Engineer: The target is sorting nexin-17, and the binder is a nanobody. The site sets a mixed chemical problem: a strand rich in arginine that also carries a tryptophan, beside a helix offering glutamine, aspartate and methionine. A binder has to satisfy positive charge, polar groups and greasy surface together. Numbering is sequential along each chain.

Target sequence: MRSLLQAVSDIERGWVQVNKEQLRQLKSLQEKVSKKEFIQLAQTLKYYGYLKFEPCITDFPEKGCQVIVSAGNNELNFQVKLPSEQMKEGSFKVTRMRCWRVTSSVPFSNGSGSPNKSEARLELAFEYLMSKDRLQWITISSPQAIMMSICLQSMVDELMVKKSGGSIKKVRDGRARGST

Starting binder sequence: QVQLVESGGGLVQAGGSLRLSCAASGRTFGIRQMGWFRQAPGKEREIVGAIYLITGSTYYADSVRGRVTISRDYAQNTVYLQMNSLKPEDTAVYYCAASGTNLVGLDRIATGMEYWGQGTQVTVSS

A model of the two together, with the target as the first chain:
């Protein structure tokens, strides 16, 4: 969030989910002009309802970056620590993902005799539309890759499956006139 | 590496029901999505619907919505297509397909399936 006014606007428009007590606390801090405390509280509320994964490794923006991934609000949020120690935050919207795949380097066929006890070789890769005509694969190396995949599928289901023609909340341009 | 075998096709009267099965065998541990497709004589193959195997989430083409249900056997890598209120227009060869990639949306599922069965004939008489 770039400013106090932007954080308040996001909450008032319902873009950040809050309960009544959290909203009361935010408005009280705003009235008391405690900018730092308000921004800190608003940042903790930004990811309300997200599932936060354990620290893992990504190749975005560059290979070997440590990342904390959180899933929610139709996105994967990345909190990335760059080699320079600079922290970056960004989100990948599920609506811009074309596909994803979980890869395991543990053979379950007759070669090993039994499954490997370790999950450390799991990797989730997703293909993302970075800009109009630029697709990029982004990779997360994590023992929790399967759980991340389940979260992605759950978010896709919520967006697409139930009411393709009868979505509960759609913003529609060009709806017939006479409706408000 | 992965083999898909459809069964349960046959002749059925209009208004009737039919249940197709698809058994997956071989190296199935990486399969994440399965789908049903059909090809009527002289037409291009089209998607009927798909299922994400871990969660059981299903998606259907508009042409069959409300008349078909995809389900799975929790104990095996088998998926089913239940078809109800069958019409002569449903006459086609029905194919099972599978992918280890989670494809987003029916358009990508329709073009991105990795493994295909040989098909089973469904004929709906009037």

What holds the starting complex together?

Analyst: Everything here is computed: the structures are predicted, and each verdict on binding comes from scoring those predicted interfaces, not from an experiment. In the starting model, CDR3 lies along the target's strand. The binder's N102 and V104 pair backbone to backbone with the target's W100 and R98, while E114 forms a salt bridge with the target's R101. CDR2 covers the helix, where Y52 packs against Q153, and S57 and Y59 hydrogen-bond to D157.

Engineer: The first step is N102F/R108D, both in CDR3. Is the binder predicted to bind the target better or worse than the best design so far?

Analyst: Worse, by prediction. The binder's N102 hydrogen-bonds to the backbone of the target's W100 and packs on its ring, while R108 packs on R98 despite the like charges. Phenylalanine cannot replace the asparagine side chain's hydrogen bond, which may contribute to the loss. Aspartate would remove the charge clash, but the model gives no dependable new contacts, and the pair cannot be separated. The starting design stands.

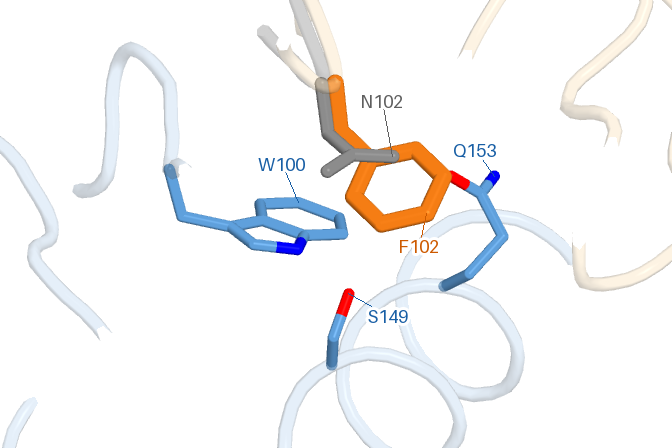
Close-up of N102F laid onto the earlier design's pose, with the old side chain gray, the new one orange, and the target's W100, S149 and Q153 blue. These views use one predicted model apiece and draw its polar contacts as dashes; only those that persist from model to model count as bonds in the text.

Engineer: Does N102F/V104I, again in CDR3, strengthen the predicted hold on the target?

Analyst: No, binding is predicted to get weaker. The binder's V104 pairs through its backbone with the target's R98 and packs on R98 and W100. Isoleucine is still greasy but larger, so a tight fit may be disturbed, while N102F again gives up a polar side chain. Where the new side chains settle is uncertain, and neither substitution can be blamed alone. Both are dropped.

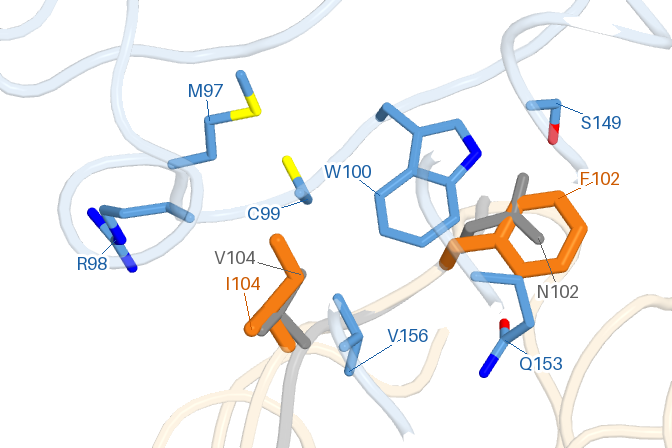
Close-up of V104I and N102F with the target's M97, R98, C99, W100, S149, Q153 and V156.

Engineer: What does Y52A/L103D, one substitution in CDR2 and one in CDR3, do to predicted binding?

Analyst: It weakens it. The binder's Y52 packs on the target's Q153, and L103 only grazes R98 and C99. Alanine is much smaller than tyrosine, so lost coverage of Q153 is a plausible factor. Aspartate might have been expected to suit nearby R98, yet no reliable contact emerges to show that it does. Y52 and L103 remain.

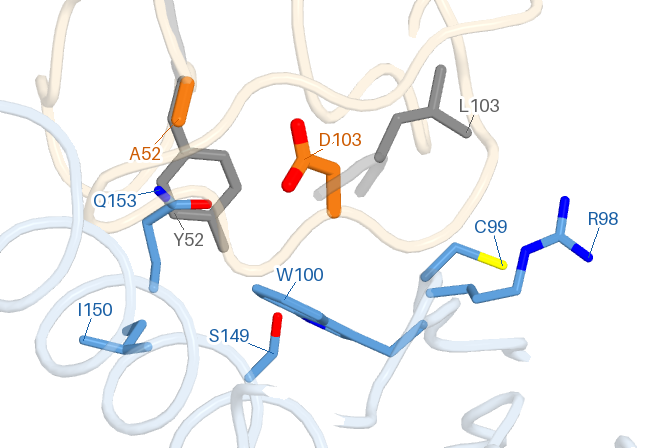
Close-up of L103D and Y52A laid onto the earlier design's pose, with the target's R98, C99, W100, S149, I150 and Q153.

Engineer: Next is G100D/V104Y in CDR3. Does this variant gain or lose predicted affinity relative to the best design so far?

Analyst: It loses predicted affinity. The binder's G100 makes only light contact with the target's R101, whereas V104 sits against R98 and W100. Tyrosine is far bulkier than valine and may not fit that space. An acid near R101 looks attractive on charge alone, but the prediction offers no trustworthy new contact to support it. The starting residues are kept.

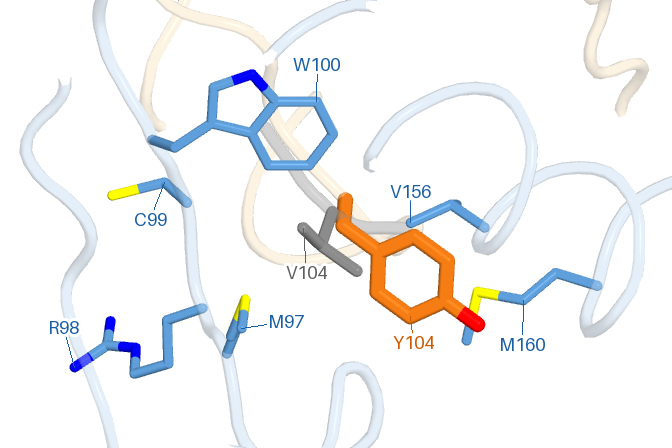
Close-up of V104Y laid onto the earlier design's pose, with the target's M97, R98, C99, W100, V156 and M160.

Engineer: Is S57H/R108D, which joins a CDR2 substitution to one in CDR3, a predicted improvement?

Analyst: No, the prediction makes it a step backward. The binder's S57 hydrogen-bonds to the target's D157. Histidine can also hydrogen-bond but is much larger, so crowding is a possible cause. R108D again swaps a like charge near R98 for an opposite one, without a clear interface resulting. The two effects stay entangled, and the starting design remains the reference.

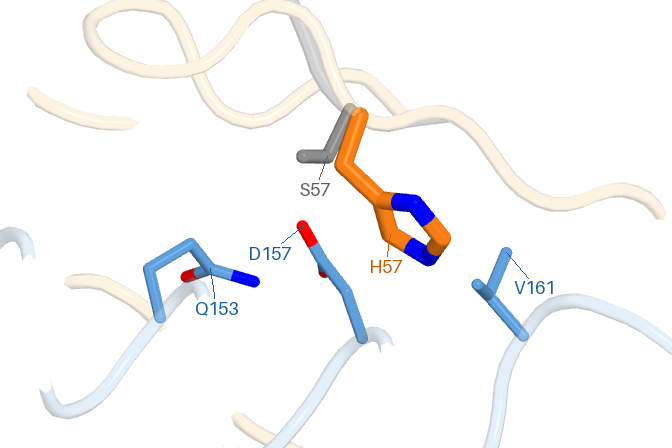
Close-up of S57H laid onto the earlier design's pose, with the target's Q153, D157 and V161.

Engineer: With V104D/R108Q in CDR3, is the binder predicted to become less sticky toward the target?

Analyst: Yes, less sticky. The binder's V104 gives up a greasy side chain that packs on the target's R98 and W100, and a charged aspartate is probably a poor substitute against the tryptophan. At 108, glutamine removes the positive charge facing R98 but keeps a long side chain. Its new contacts are unclear, so its share of the loss is unknown. V104 and R108 are retained.

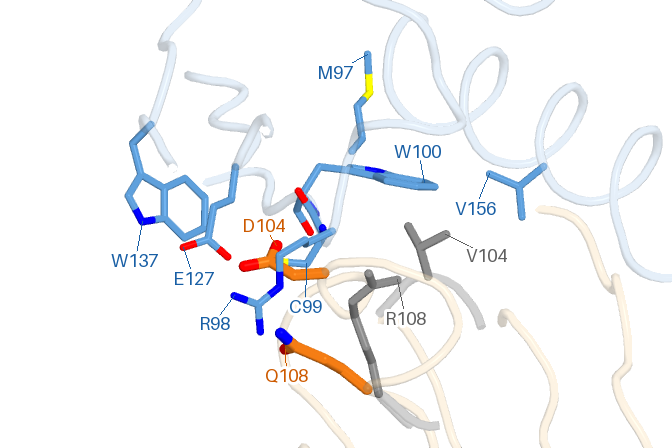
Close-up of V104D and R108Q laid onto the earlier design's pose, with the target's M97, R98, C99, W100, E127, W137 and V156.

Engineer: Now Y52W/R108P, in CDR2 and CDR3. Better or worse than the best design so far, by prediction?

Analyst: Worse. Tryptophan keeps an aromatic ring where the binder's Y52 packs on the target's Q153, so aromaticity alone evidently does not rescue the pair. Proline removes the long side chain that packs on R98 and also stiffens the loop, which may disturb CDR3. The model cannot place the altered residues with confidence, so that remains a guess. Neither substitution is adopted.

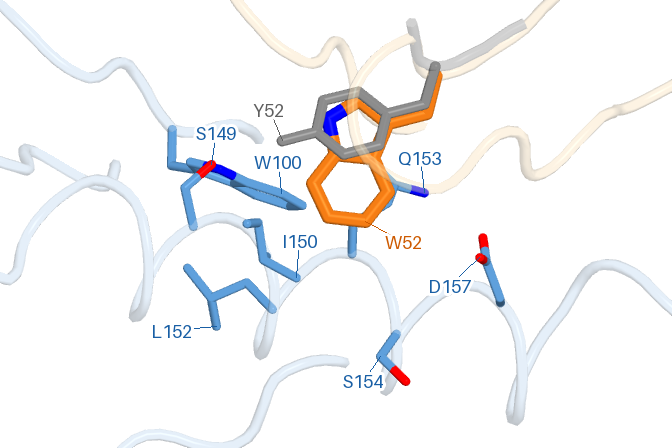
Close-up of Y52W laid onto the earlier design's pose, with the target's W100, S149, I150, L152, Q153, S154 and D157.

Engineer: Does Y52D/T101Y, in CDR2 and CDR3, strengthen the predicted grip?

Analyst: Yes, it strengthens predicted binding by a large margin. The binder's T101 had packed on the target's C99 and hydrogen-bonded to R101; Y101 instead packs on R101 and W137. A broad aromatic ring plausibly suits that pair of large side chains. D52 still packs on Q153, as Y52 did. The pose also shifts, and N102 gains hydrogen bonds to W100 and Q153, so the benefit cannot be assigned to one substitution. Both D52 and Y101 carry forward.

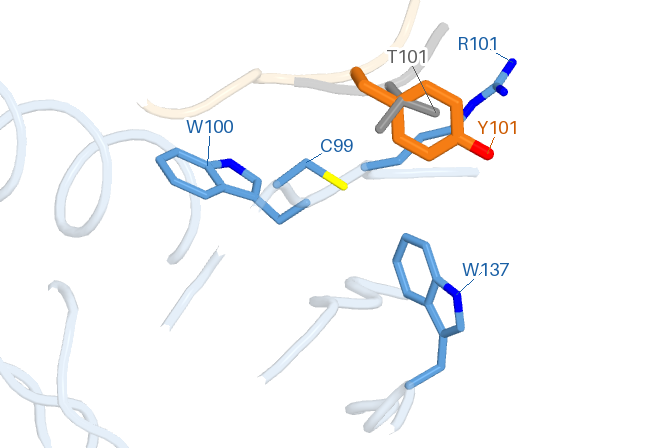
Close-up of T101Y with the target's C99, W100, R101 and W137.

Engineer: From that new best, what does N102S/L103D in CDR3 do to predicted binding?

Analyst: It weakens it severely. The binder's N102 now hydrogen-bonds to the target's W100 and Q153 as well as packing on W100. Serine is polar too, but shorter, and may not reach both partners. L103D puts an acid where leucine lightly touches R98 and C99, and its effect cannot be isolated. The interface is not resolved well enough to say more. N102 and L103 stay.

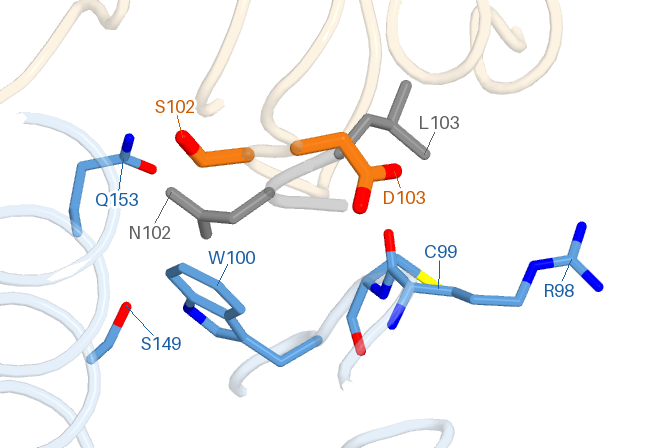
Close-up of N102S and L103D laid onto the earlier design's pose, with the target's R98, C99, W100, S149 and Q153.

Engineer: Does G100W/N102M in CDR3 lose or gain predicted affinity?

Analyst: It loses a great deal. Methionine is similar in length to asparagine's neighbourhood but lacks its polar group, so the binder's hydrogen bonds from N102 to the target's W100 and Q153 are likely forfeited. Tryptophan at 100 also places a very large side chain where glycine merely brushes R101. Either could hurt, and no firm replacement contacts are available. The design with D52 and Y101 remains best.

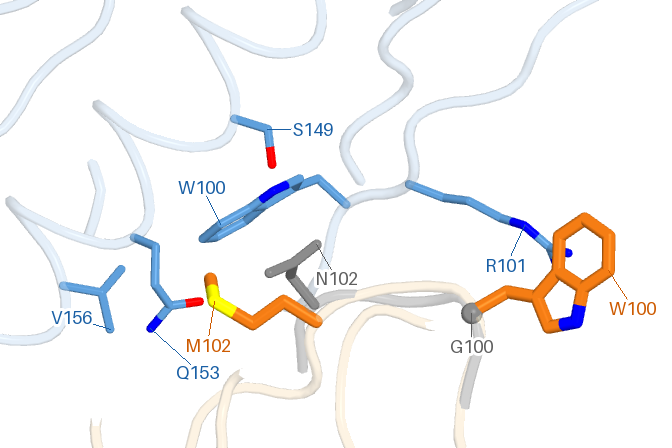
Close-up of N102M and G100W laid onto the earlier design's pose, with the target's W100, R101, S149, Q153 and V156.

Engineer: Is S57K/Y101F, in CDR2 and CDR3, a predicted improvement over the best design so far?

Analyst: No, it is a large step backward in the prediction. The binder's F101 still packs on the target's R101 and W137 and adds C99, so lost aromatic contact is not the explanation. K57 packs on D157 but replaces serine's hydrogen bond, despite its favorable charge. The pose shifts, and D52 and T55 both lose their packing on Q153. That weaker CDR2 coverage may matter, though the contacts do not fully account for so large a drop. S57 and Y101 are kept.

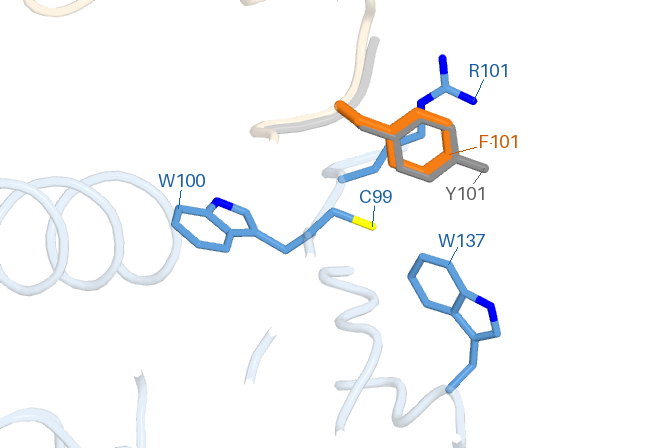
Close-up of Y101F with the target's C99, W100, R101 and W137.

Engineer: With L106P/R108N in CDR3, does the binder become less sticky, by prediction?

Analyst: No, it becomes stickier, a plain gain. The binder's N108 still packs on the target's R98 without placing a second positive charge beside it, which may help. P106 lightly touches M160, where L106 had no steady contact. The shifted pose brings R32 to the backbone of V102 and S57 onto Q153, but costs I54's packing on I150 and Y59's hydrogen bonds to Q153 and D157. The credit stays shared. P106 and N108 join D52 and Y101 in the best design so far.

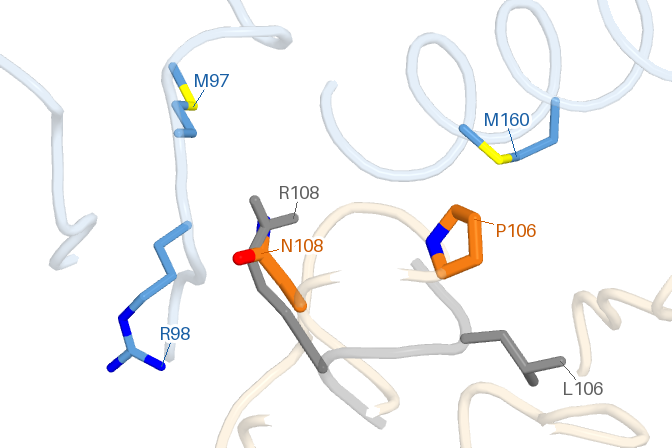
Close-up of R108N and L106P with the target's M97, R98 and M160.

Engineer: Now N102H/N108P in CDR3. Is it predicted to bind better or worse?

Analyst: Far worse. Histidine can form hydrogen bonds, but its ring is bulkier than the asparagine that fits against the target's W100. Proline at 108 removes the polar side chain packing on R98. Either change could disturb the strand contact, though the model leaves their new positions unsettled. Both asparagines are retained.

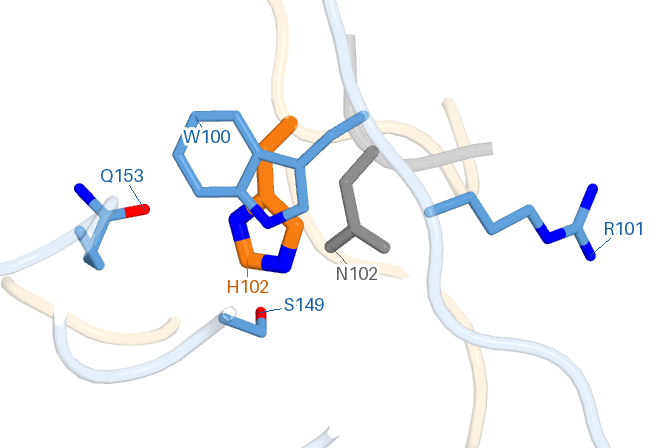
Close-up of N102H with the target's W100, R101, S149 and Q153.

Engineer: Does S57G/G105L, in CDR2 and CDR3, strengthen the predicted hold?

Analyst: No, predicted binding becomes much weaker. Glycine has no side chain to replace the one with which the binder's S57 packs on the target's Q153 and bonds to D157, a likely part of the loss. Leucine at 105 adds grease near M160, but its bulk may not fit. With no clear view of the altered contacts, the split is unknown. S57 and G105 remain.

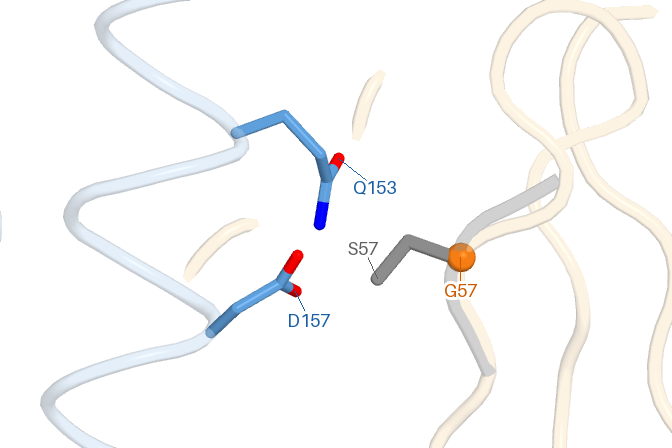
Close-up of S57G laid onto the earlier design's pose, with the target's Q153 and D157.

Engineer: What does G100E/L103P in CDR3 do to predicted binding?

Analyst: It weakens it drastically. The binder's G100 uses its backbone to hydrogen-bond to the target's R101. Glutamate offers the opposite charge, but any such attraction does not save this pair. Proline at 103 restricts the backbone and may upset the loop. The modelled contacts are too uncertain to confirm this, so G100 and L103 stay.

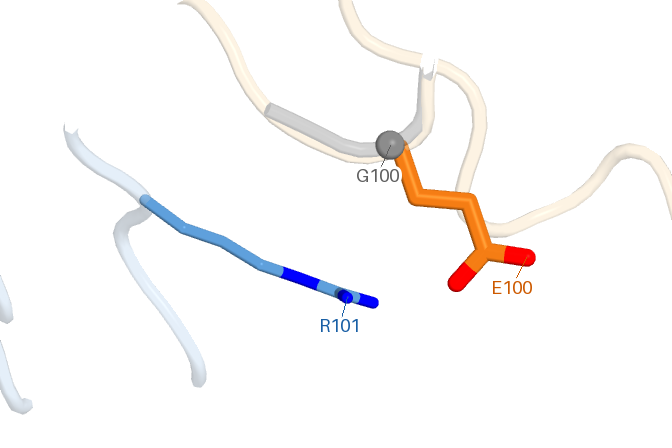
Close-up of G100E laid onto the earlier design's pose, with the target's R101.

Engineer: Does S57N/Y59R in CDR2 gain or lose predicted affinity?

Analyst: It loses heavily. The binder's Y59 packs on the target's M160, and a charged arginine is probably a poorer partner for that greasy side chain than an aromatic ring. Asparagine preserves polarity at 57 but is larger than serine. No settled arrangement shows which change costs more. Neither is carried forward.

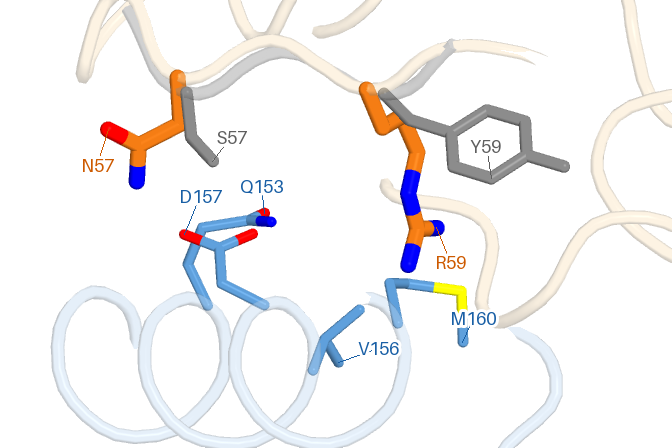
Close-up of S57N and Y59R laid onto the earlier design's pose, with the target's Q153, V156, D157 and M160.

Engineer: Is D52Y/G100N, in CDR2 and CDR3, a predicted improvement?

Analyst: Yes, a plain improvement. The binder's Y52 packs on both the target's W100 and Q153, whereas D52 reached only Q153; a larger aromatic surface plausibly helps. N100 keeps the backbone hydrogen bond to R101. As the pose shifts, G30 gains a backbone hydrogen bond to R101, R32 packs on R101, and T55 bonds to Q153, while N102 loses one hydrogen bond to W100. The pair shares the credit, and both substitutions are adopted.

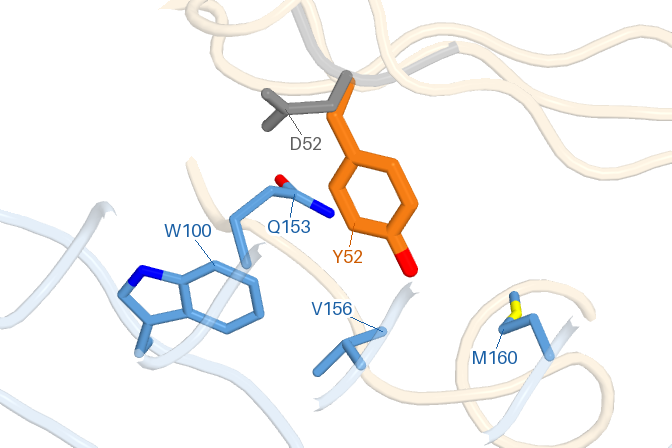
Close-up of D52Y, with the old binder laid onto the new pose and the target's W100, Q153, V156 and M160.

Engineer: Which design finishes best, and how does it differ from the start?

Analyst: This last variant is the overall best, predicted to bind far better than the starting design. It carries G100N, T101Y, L106P and R108N; position 52 has returned to its original tyrosine.

Final binder sequence: QVQLVESGGGLVQAGGSLRLSCAASGRTFGIRQMGWFRQAPGKEREIVGAIYLITGSTYYADSVRGRVTISRDYAQNTVYLQMNSLKPEDTAVYYCAASNYNLVGPDNIATGMEYWGQGTQVTVSS

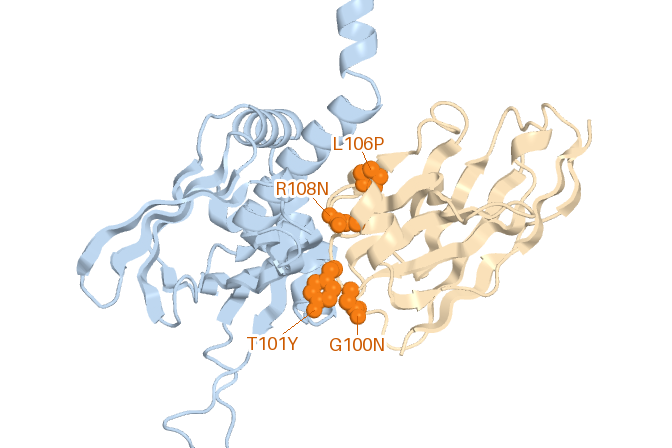
The whole final complex, with the target pale blue, the binder pale orange, and the side chains that differ from the start shown as orange spheres.

Engineer: What does this target want from a binder?

Analyst: The predictions favor a CDR3 that pairs with the target's strand and a CDR2 that covers its helix. In CDR3, N102 and V104 carry the strand pairing at W100 and R98. Keep a compact polar side chain at 102 and a compact greasy one at 104; every replacement tried at either position lost, though always alongside another change. At 101, an aromatic ring suits R101 and W137. Tyrosine is the supported choice, while phenylalanine remains unsettled because it was tried only with S57K.

At 108, neutral asparagine bonds to R98 and to the backbone of M97 in the final model. Removing the positive charge is not enough by itself, since pairs containing aspartate, glutamine or proline there all lost. Position 100 accepts glycine or asparagine, with its backbone serving R101. P106 packs on M160, but its benefit was never separated from that of N108.

In CDR2, the predictions favor tyrosine at 52 against W100 and Q153, small polar serine at 57 beside Q153 and D157, and tyrosine at 59 against M160. Aspartate at 52 also appeared in a winning pair, so that preference is not absolute. Avoid bulk at 57, and be wary of adding acids simply because arginines are near: in CDR3, each pair that did so lost.